Side-chain choices in a nanobody against CzcR

The target was the heavy metal resistance protein CzcR from Hyphomicrobiales.

Target sequence: MLRDENERLRARIDELEHALFRDVSLPIEWRLTVQEARVFGVLVTRSLATRTAILAALYDDLGRDQAEAKIADVFVCKIRKKLKPFGIEIHTRWGEGWYLDEDQRESLRQMLWRPQT

Starting nanobody: QVQLVESGGGLVQPGGSLRLSCAASGFSFNAYAMNWVRQPPGKGLEWVSGILVFMNETTYADSVEGRFTIIRDNDKKMVYLQMTSLKTEDTAVYYCAREELRRRRRRRRRLLVEGQGTQVTVSS

Co-folded model of the target and the binder:
């Protein structure tokens, strides 16, 4: 059915956008580790970063490790602390995931994906 | 409703100091770079200083560098301009301005000036 194909295509687009984020240089002042940067990429490229999406970004082959249910929360907590001095606020949507204010998310995208010229 | 309310201006002697304040409301303050501009008597708007978002970088016009300091407080949604070593040519109405997000790449930046400004007069 077209609905199922649309959902599959949407999921593929999200994965490609996140993969492209791996090539973006983040400000060194943020002091994010490689894994923290991958989690931050989910926050920037999606309107809502679900626990599942964050775990998938951390563990391509291991994203189904149920023994680590809290690892997404730990990474978001670390990123939140490191980025607060730069005015970046990560909000919690209880039971669903985390998100950035939409204007802030767009401003970050404009800063990080600045085209060459 | 975007609101930018400037205050802290006044009459000061050359060499003196003032601190201007800008209270922002009605928008996601932490998402926007902020700037100060000024309008000297009988002249157009002149850019004075800017402070970026996310990287804590500041920029200044050559005429004020070393004398003025721009500061932002994201928790209070405030922008300040600390002015020292004031000169008579600093006399102007000062406005804070929000730097607009760009929808497409542009050669010039757009600044939103919404407030009434605050008058700074430097005279003997």

All structures and binding effects described here came from computation, not measurement.

The first step changed binder Ser28 to Gly and Asn30 to Phe (numbering sequentially along each chain), and predicted binding fell sharply. Ser28 had hydrogen-bonded to target Asp101, and Asn30 to target Gly87 and Gln104. The variant could not be placed reliably, and neither mutation could be blamed alone. The starting design remained the baseline.

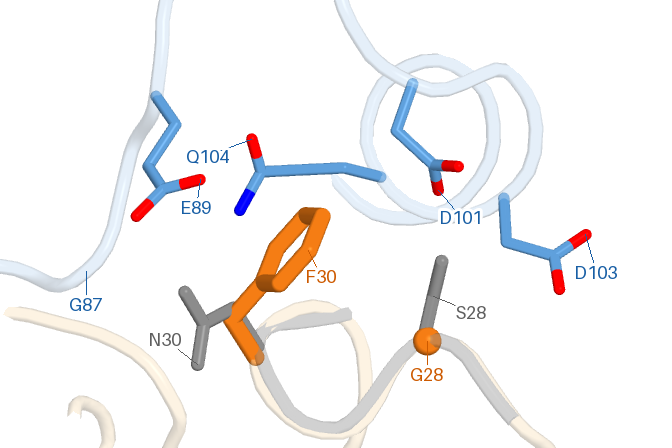
Ser28 to Gly and Asn30 to Phe, overlaid on the earlier pose, with old side chains gray, new ones orange and target residues, including Gly87 and Asp101, blue. Throughout, dashed lines are the polar contacts of just the one model drawn; the text counts only contacts that most of the models share.

Met55 to Val gave stronger predicted binding than the baseline. Methionine had rested against target Pro27, while valine touched both Pro27 and Glu29, suggesting that a compact, branched side chain fitted better. This variant became the baseline.

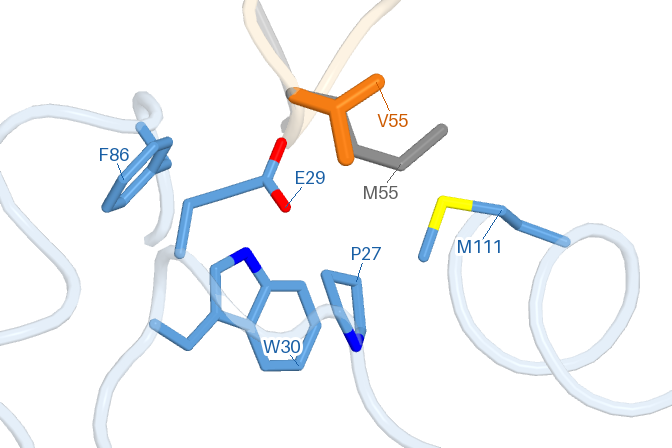
Met55 to Val near target Pro27 and Glu29.

With Ser28 to Gly and Tyr32 to Arg, the complex was expected to be far less stable. The old side chains had hydrogen-bonded to target Asp101 and Asp103, respectively. Although arginine can pair with aspartate, no dependable binding mode emerged with both hydroxyls gone.

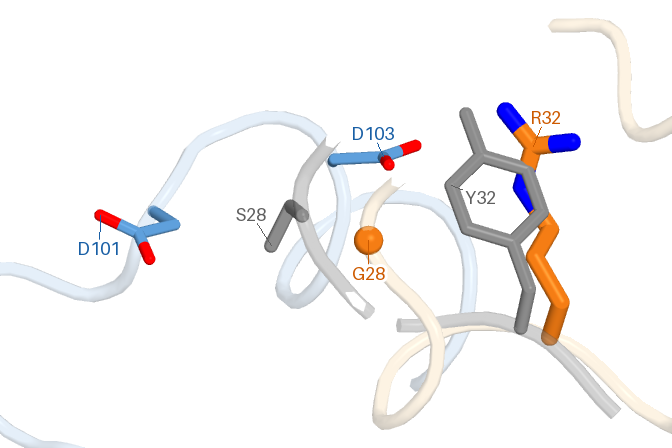
Ser28 to Gly and Tyr32 to Arg near target Asp101 and Asp103.

After Ser28 to His and Tyr32 to Asn, computed affinity was lower than the baseline's. Histidine kept the hydrogen bond to target Asp101 and added packing there and on Gln104. The shorter Asn32, however, lost tyrosine's hold on target Asp103, and binder Leu101 left target Glu106 and Ser107. These losses apparently outweighed the gains.

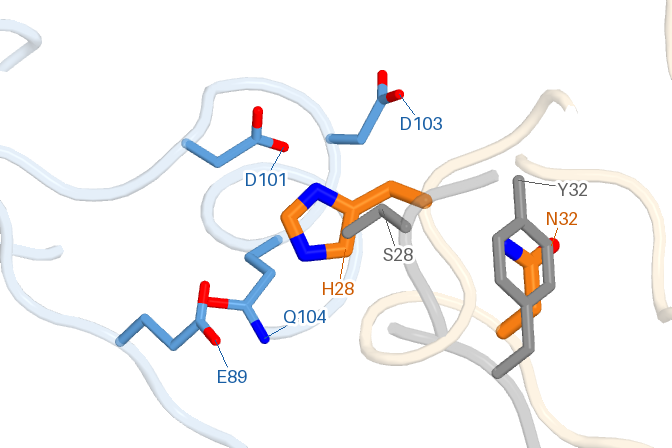
Ser28 to His and Tyr32 to Asn near target Asp101, Asp103 and Gln104.

Asn30 to Lys was predicted to lose heavily to the baseline. There, asparagine lay against target Gly87 and hydrogen-bonded to its backbone and to target Glu89. Lysine gave no convincing complex despite the nearby acid, perhaps because it was too long for so close an approach.

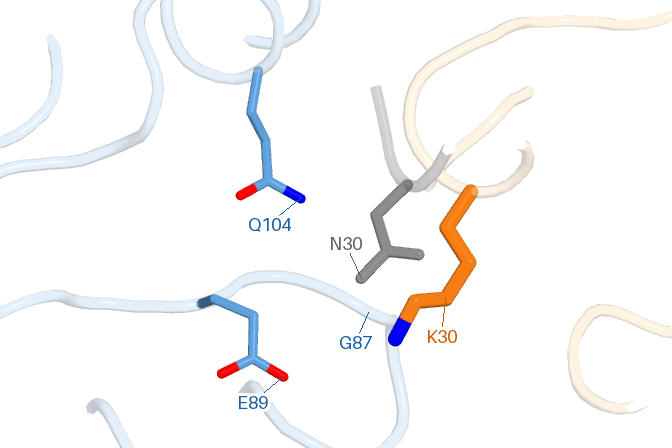
Asn30 to Lys near target Gly87, Glu89 and Gln104.

Asn30 to Leu with Leu101 to Gln made a much worse binder in the prediction, with no reliable placement. Leucine could not supply asparagine's side-chain hydrogen bonds, while glutamine put a polar group where Leu101 had packed against target Glu106 and Ser107. Either could have been responsible.

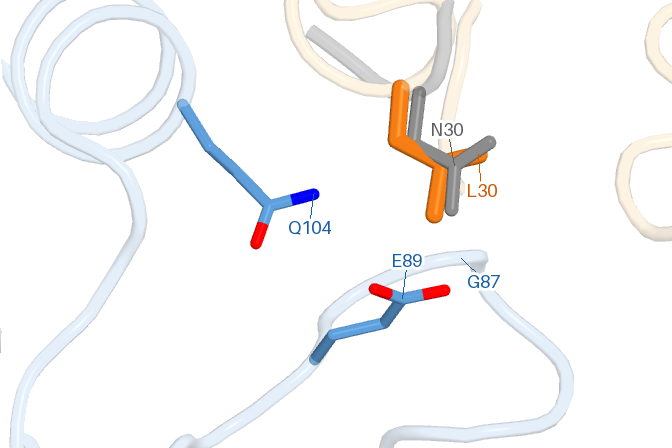
Asn30 to Leu, overlaid on the earlier pose near target Gly87 and Glu89.

Asn30 to Ser with Val53 to Ala increased predicted binding. Serine preserved the packing and backbone hydrogen bond at target Gly87, and bonded to target Gln104 instead of Glu89. Val53 had grazed target Ser107 and Met111, whereas alanine grazed only Met111. A small hydroxyl plausibly suited position 30, but the two effects were not separated. Both mutations entered the baseline.

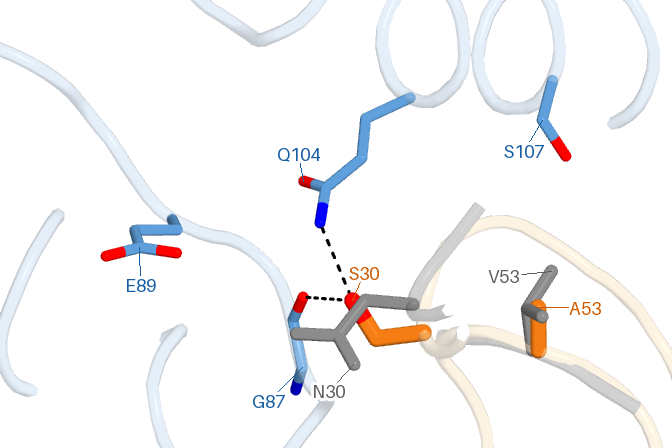
Asn30 to Ser and Val53 to Ala near target Gly87, Gln104 and Ser107.

Phe54 to Tyr with Glu100 to Pro gave weaker modelled binding. Tyrosine retained phenylalanine's packing against target Ile88, Gln104, Ser107, Leu108 and Met111, and added a hydrogen bond to Ser107. Binder position 100 made no lasting contact either way, yet binder Ala31 and Tyr32 both lost target Asp103. Proline's rigidity or the added hydroxyl may have shifted the loops.

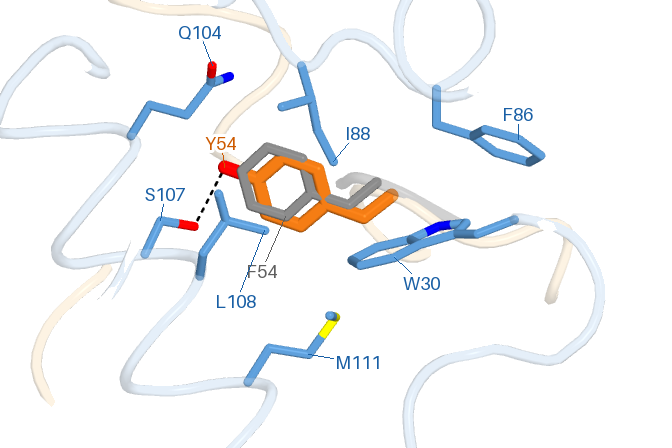
Phe54 to Tyr among target Ile88, Ser107, Leu108 and Met111.

With Ala53 to Ser, the complex was expected to be less stable. Alanine had only brushed target Met111, and serine brushed both Met111 and Ser107. Such marginal contacts did not explain the decline.

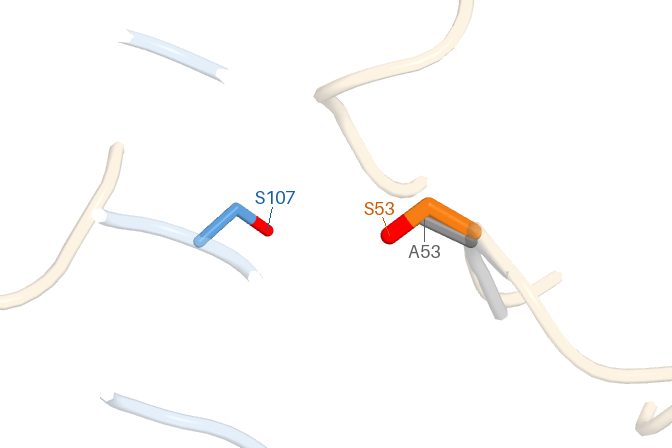
Ala53 to Ser near target Ser107.

After Leu52 to Lys and Asn56 to Arg, computed affinity was higher. Arginine kept asparagine's backbone hydrogen bond to target Glu29, added a salt bridge to it and packed against target Phe86. Its long, positively charged side chain seemed suited to this acidic and aromatic patch. Binder position 52 had no steady contact before or after, although an indirect contribution remained possible. Both mutations were carried forward.

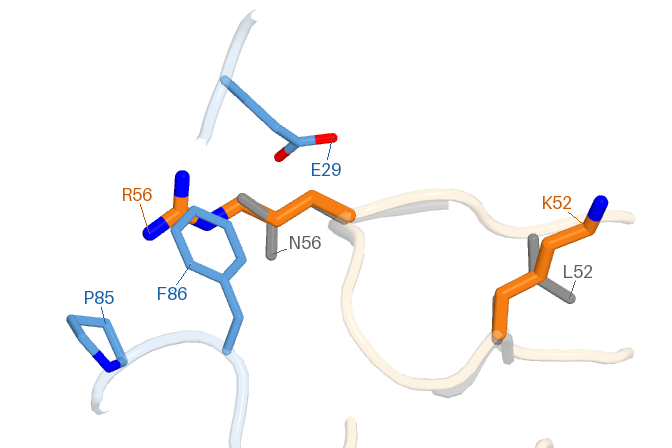
Leu52 to Lys and Asn56 to Arg, with target Glu29, Pro85 and Phe86.

Ser28 to Tyr was predicted to lose to the baseline by a wide margin. Serine had hydrogen-bonded to target Asp101, whereas the variant found no trustworthy binding position. Tyrosine probably held its hydroxyl too far out to substitute, although the smaller ring of histidine had earlier preserved this bond.

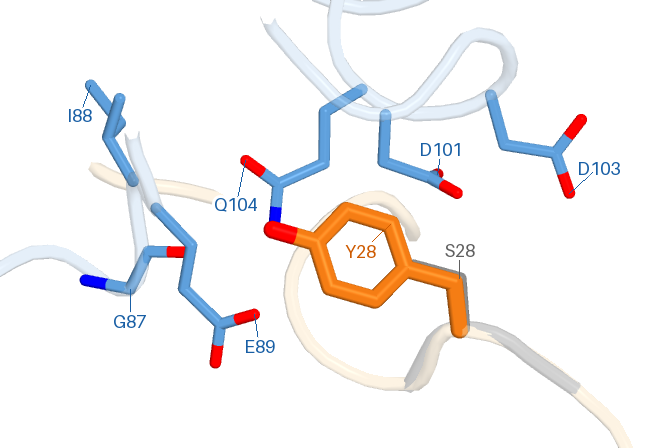
Ser28 to Tyr, overlaid on the earlier pose near target Asp101 and Gln104.

Arg102 to Thr made a worse predicted binder. The backbone hydrogen bond to target Gln110 survived, but binder Arg56 lost its salt bridge to target Glu29. The cost therefore appeared to be indirect.

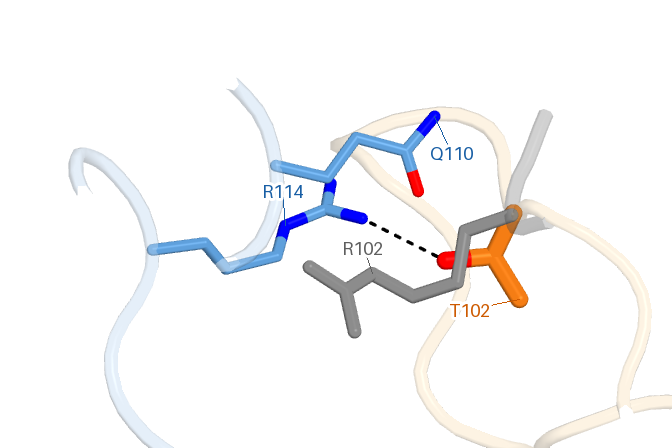
Arg102 to Thr near target Gln110 and Arg114.

Phe54 to Lys with Arg102 to Asn greatly decreased predicted binding and left no well-defined complex. Phenylalanine had nestled among target Ile88, Leu108 and Met111, hydrophobic surroundings likely to disfavor a charge. Replacing Arg102, whose backbone had bonded to target Gln110, may also have contributed.

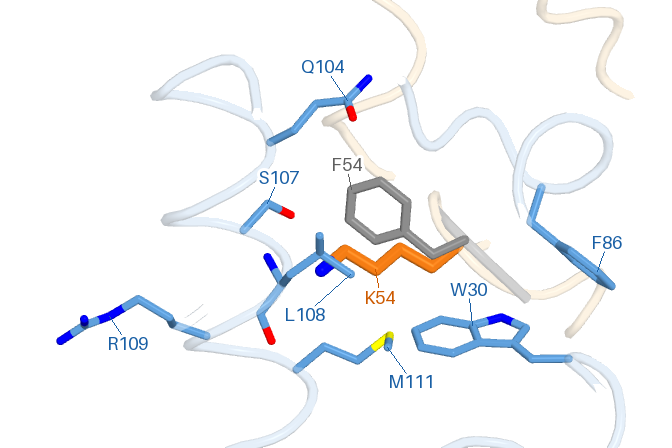
Phe54 to Lys, overlaid on the earlier pose near target Trp30, Leu108 and Met111.

Val55 to Phe gave far weaker modelled binding. The ring kept valine's contacts with target Pro27 and Glu29 and also reached Met111, but binder Arg56 lost both its hydrogen bond and its salt bridge to target Glu29. The extra bulk seemingly gained packing at its neighbor's expense.

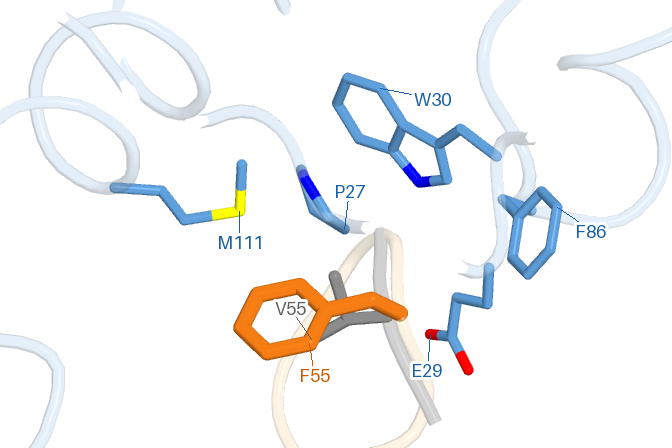
Val55 to Phe near target Pro27, Glu29 and Met111, with the old binder overlaid on the new pose.

With Val55 to Tyr, the complex was expected to be much less stable, and the binder could not be positioned with confidence. As with phenylalanine, an aromatic ring was probably too large for valine's place beside target Pro27 and Glu29.

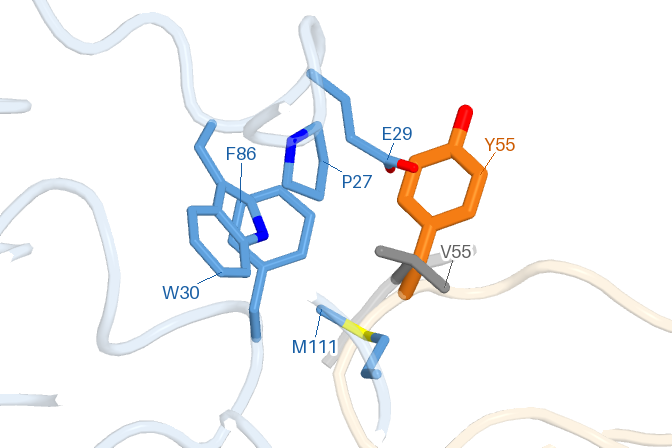
Val55 to Tyr, overlaid on the earlier pose near target Pro27 and Glu29.

After Ser30 to Gly, computed affinity was about the same. Serine's hydrogen bonds to target Gly87 and Gln104 gave way to faint contacts. In possible compensation, binder Asn74 packed against target Gly87, and binder Asp75 formed a salt bridge with target Lys84. The baseline kept serine.

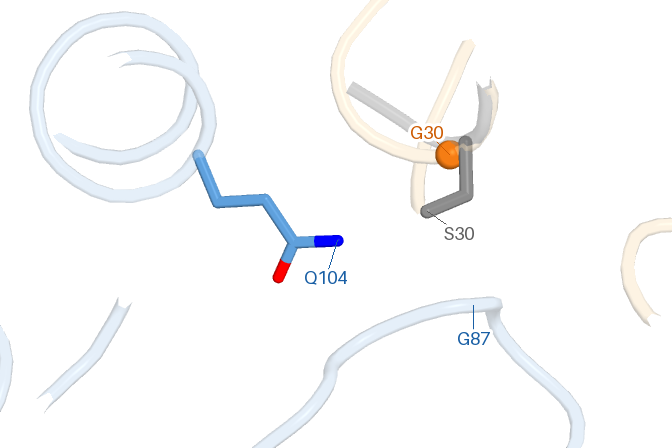
Ser30 to Gly near target Gly87 and Gln104.

Ser30 to Gln with Tyr32 to His was predicted to lose to the baseline. Glutamine still lay against target Gly87, but hydrogen-bonded to Glu89 in place of Gly87 and Gln104. Histidine kept neither tyrosine's hydrogen bond nor its packing at target Asp103, perhaps for lack of reach. This step did not separate the two effects.

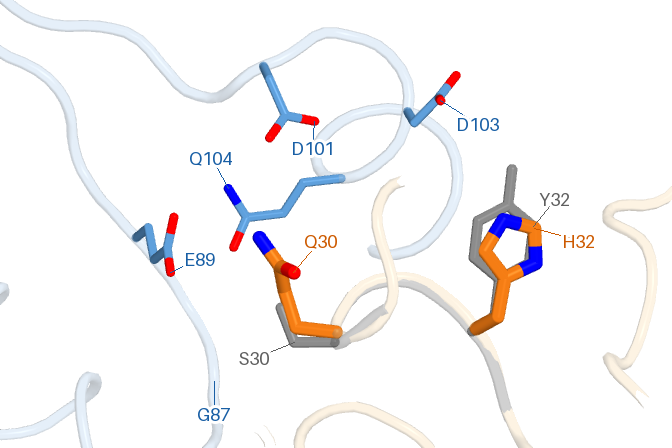
Ser30 to Gln and Tyr32 to His near target Gly87, Glu89 and Asp103.

The best design overall carried Asn30 to Ser, Leu52 to Lys, Val53 to Ala, Met55 to Val and Asn56 to Arg. It was predicted to bind far better than the starting nanobody, with a confidently modelled interface.

Final sequence: QVQLVESGGGLVQPGGSLRLSCAASGFSFSAYAMNWVRQPPGKGLEWVSGIKAFVRETTYADSVEGRFTIIRDNDKKMVYLQMTSLKTEDTAVYYCAREELRRRRRRRRRLLVEGQGTQVTVSS

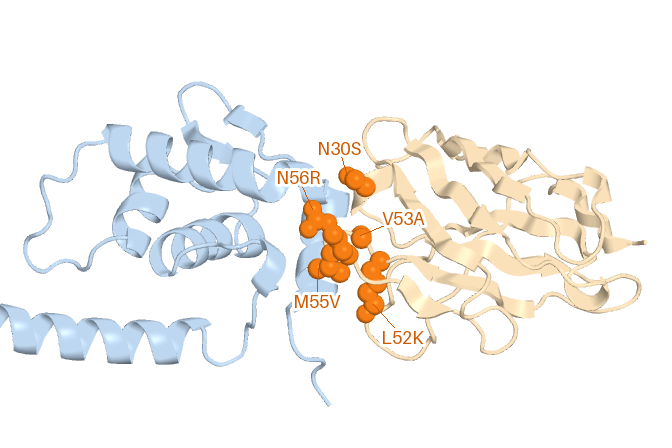
The whole final complex, with the target pale blue, the binder pale orange and side chains that differ from the start as orange spheres.

Against this target, the predictions favored a binder with hydrogen-bond donors of suitable reach: Ser28 for target Asp101, Tyr32 for target Asp103, and Ser30 for target Gly87 and Gln104, although glycine served about equally at position 30. They favored Phe54 among target Ile88, Leu108 and Met111, a compact Val55 beside target Pro27, and Arg56, introduced together with Lys52, against target Glu29 and Phe86. Binder Ala31, Leu101 and the backbone of Arg102 completed the interface along the target helix from Asp103 to Gln110.

The predictions disfavored tyrosine at binder position 28, lysine at 30, serine at 53, aromatic rings at 55 and threonine at 102. Evidence from paired mutations alone also argued against large hydrophobic residues at 30 and against replacing Tyr32 or Phe54. Added contacts generally brought no predicted benefit when the binder lost its hydrogen bonds to target Asp103 or Glu29.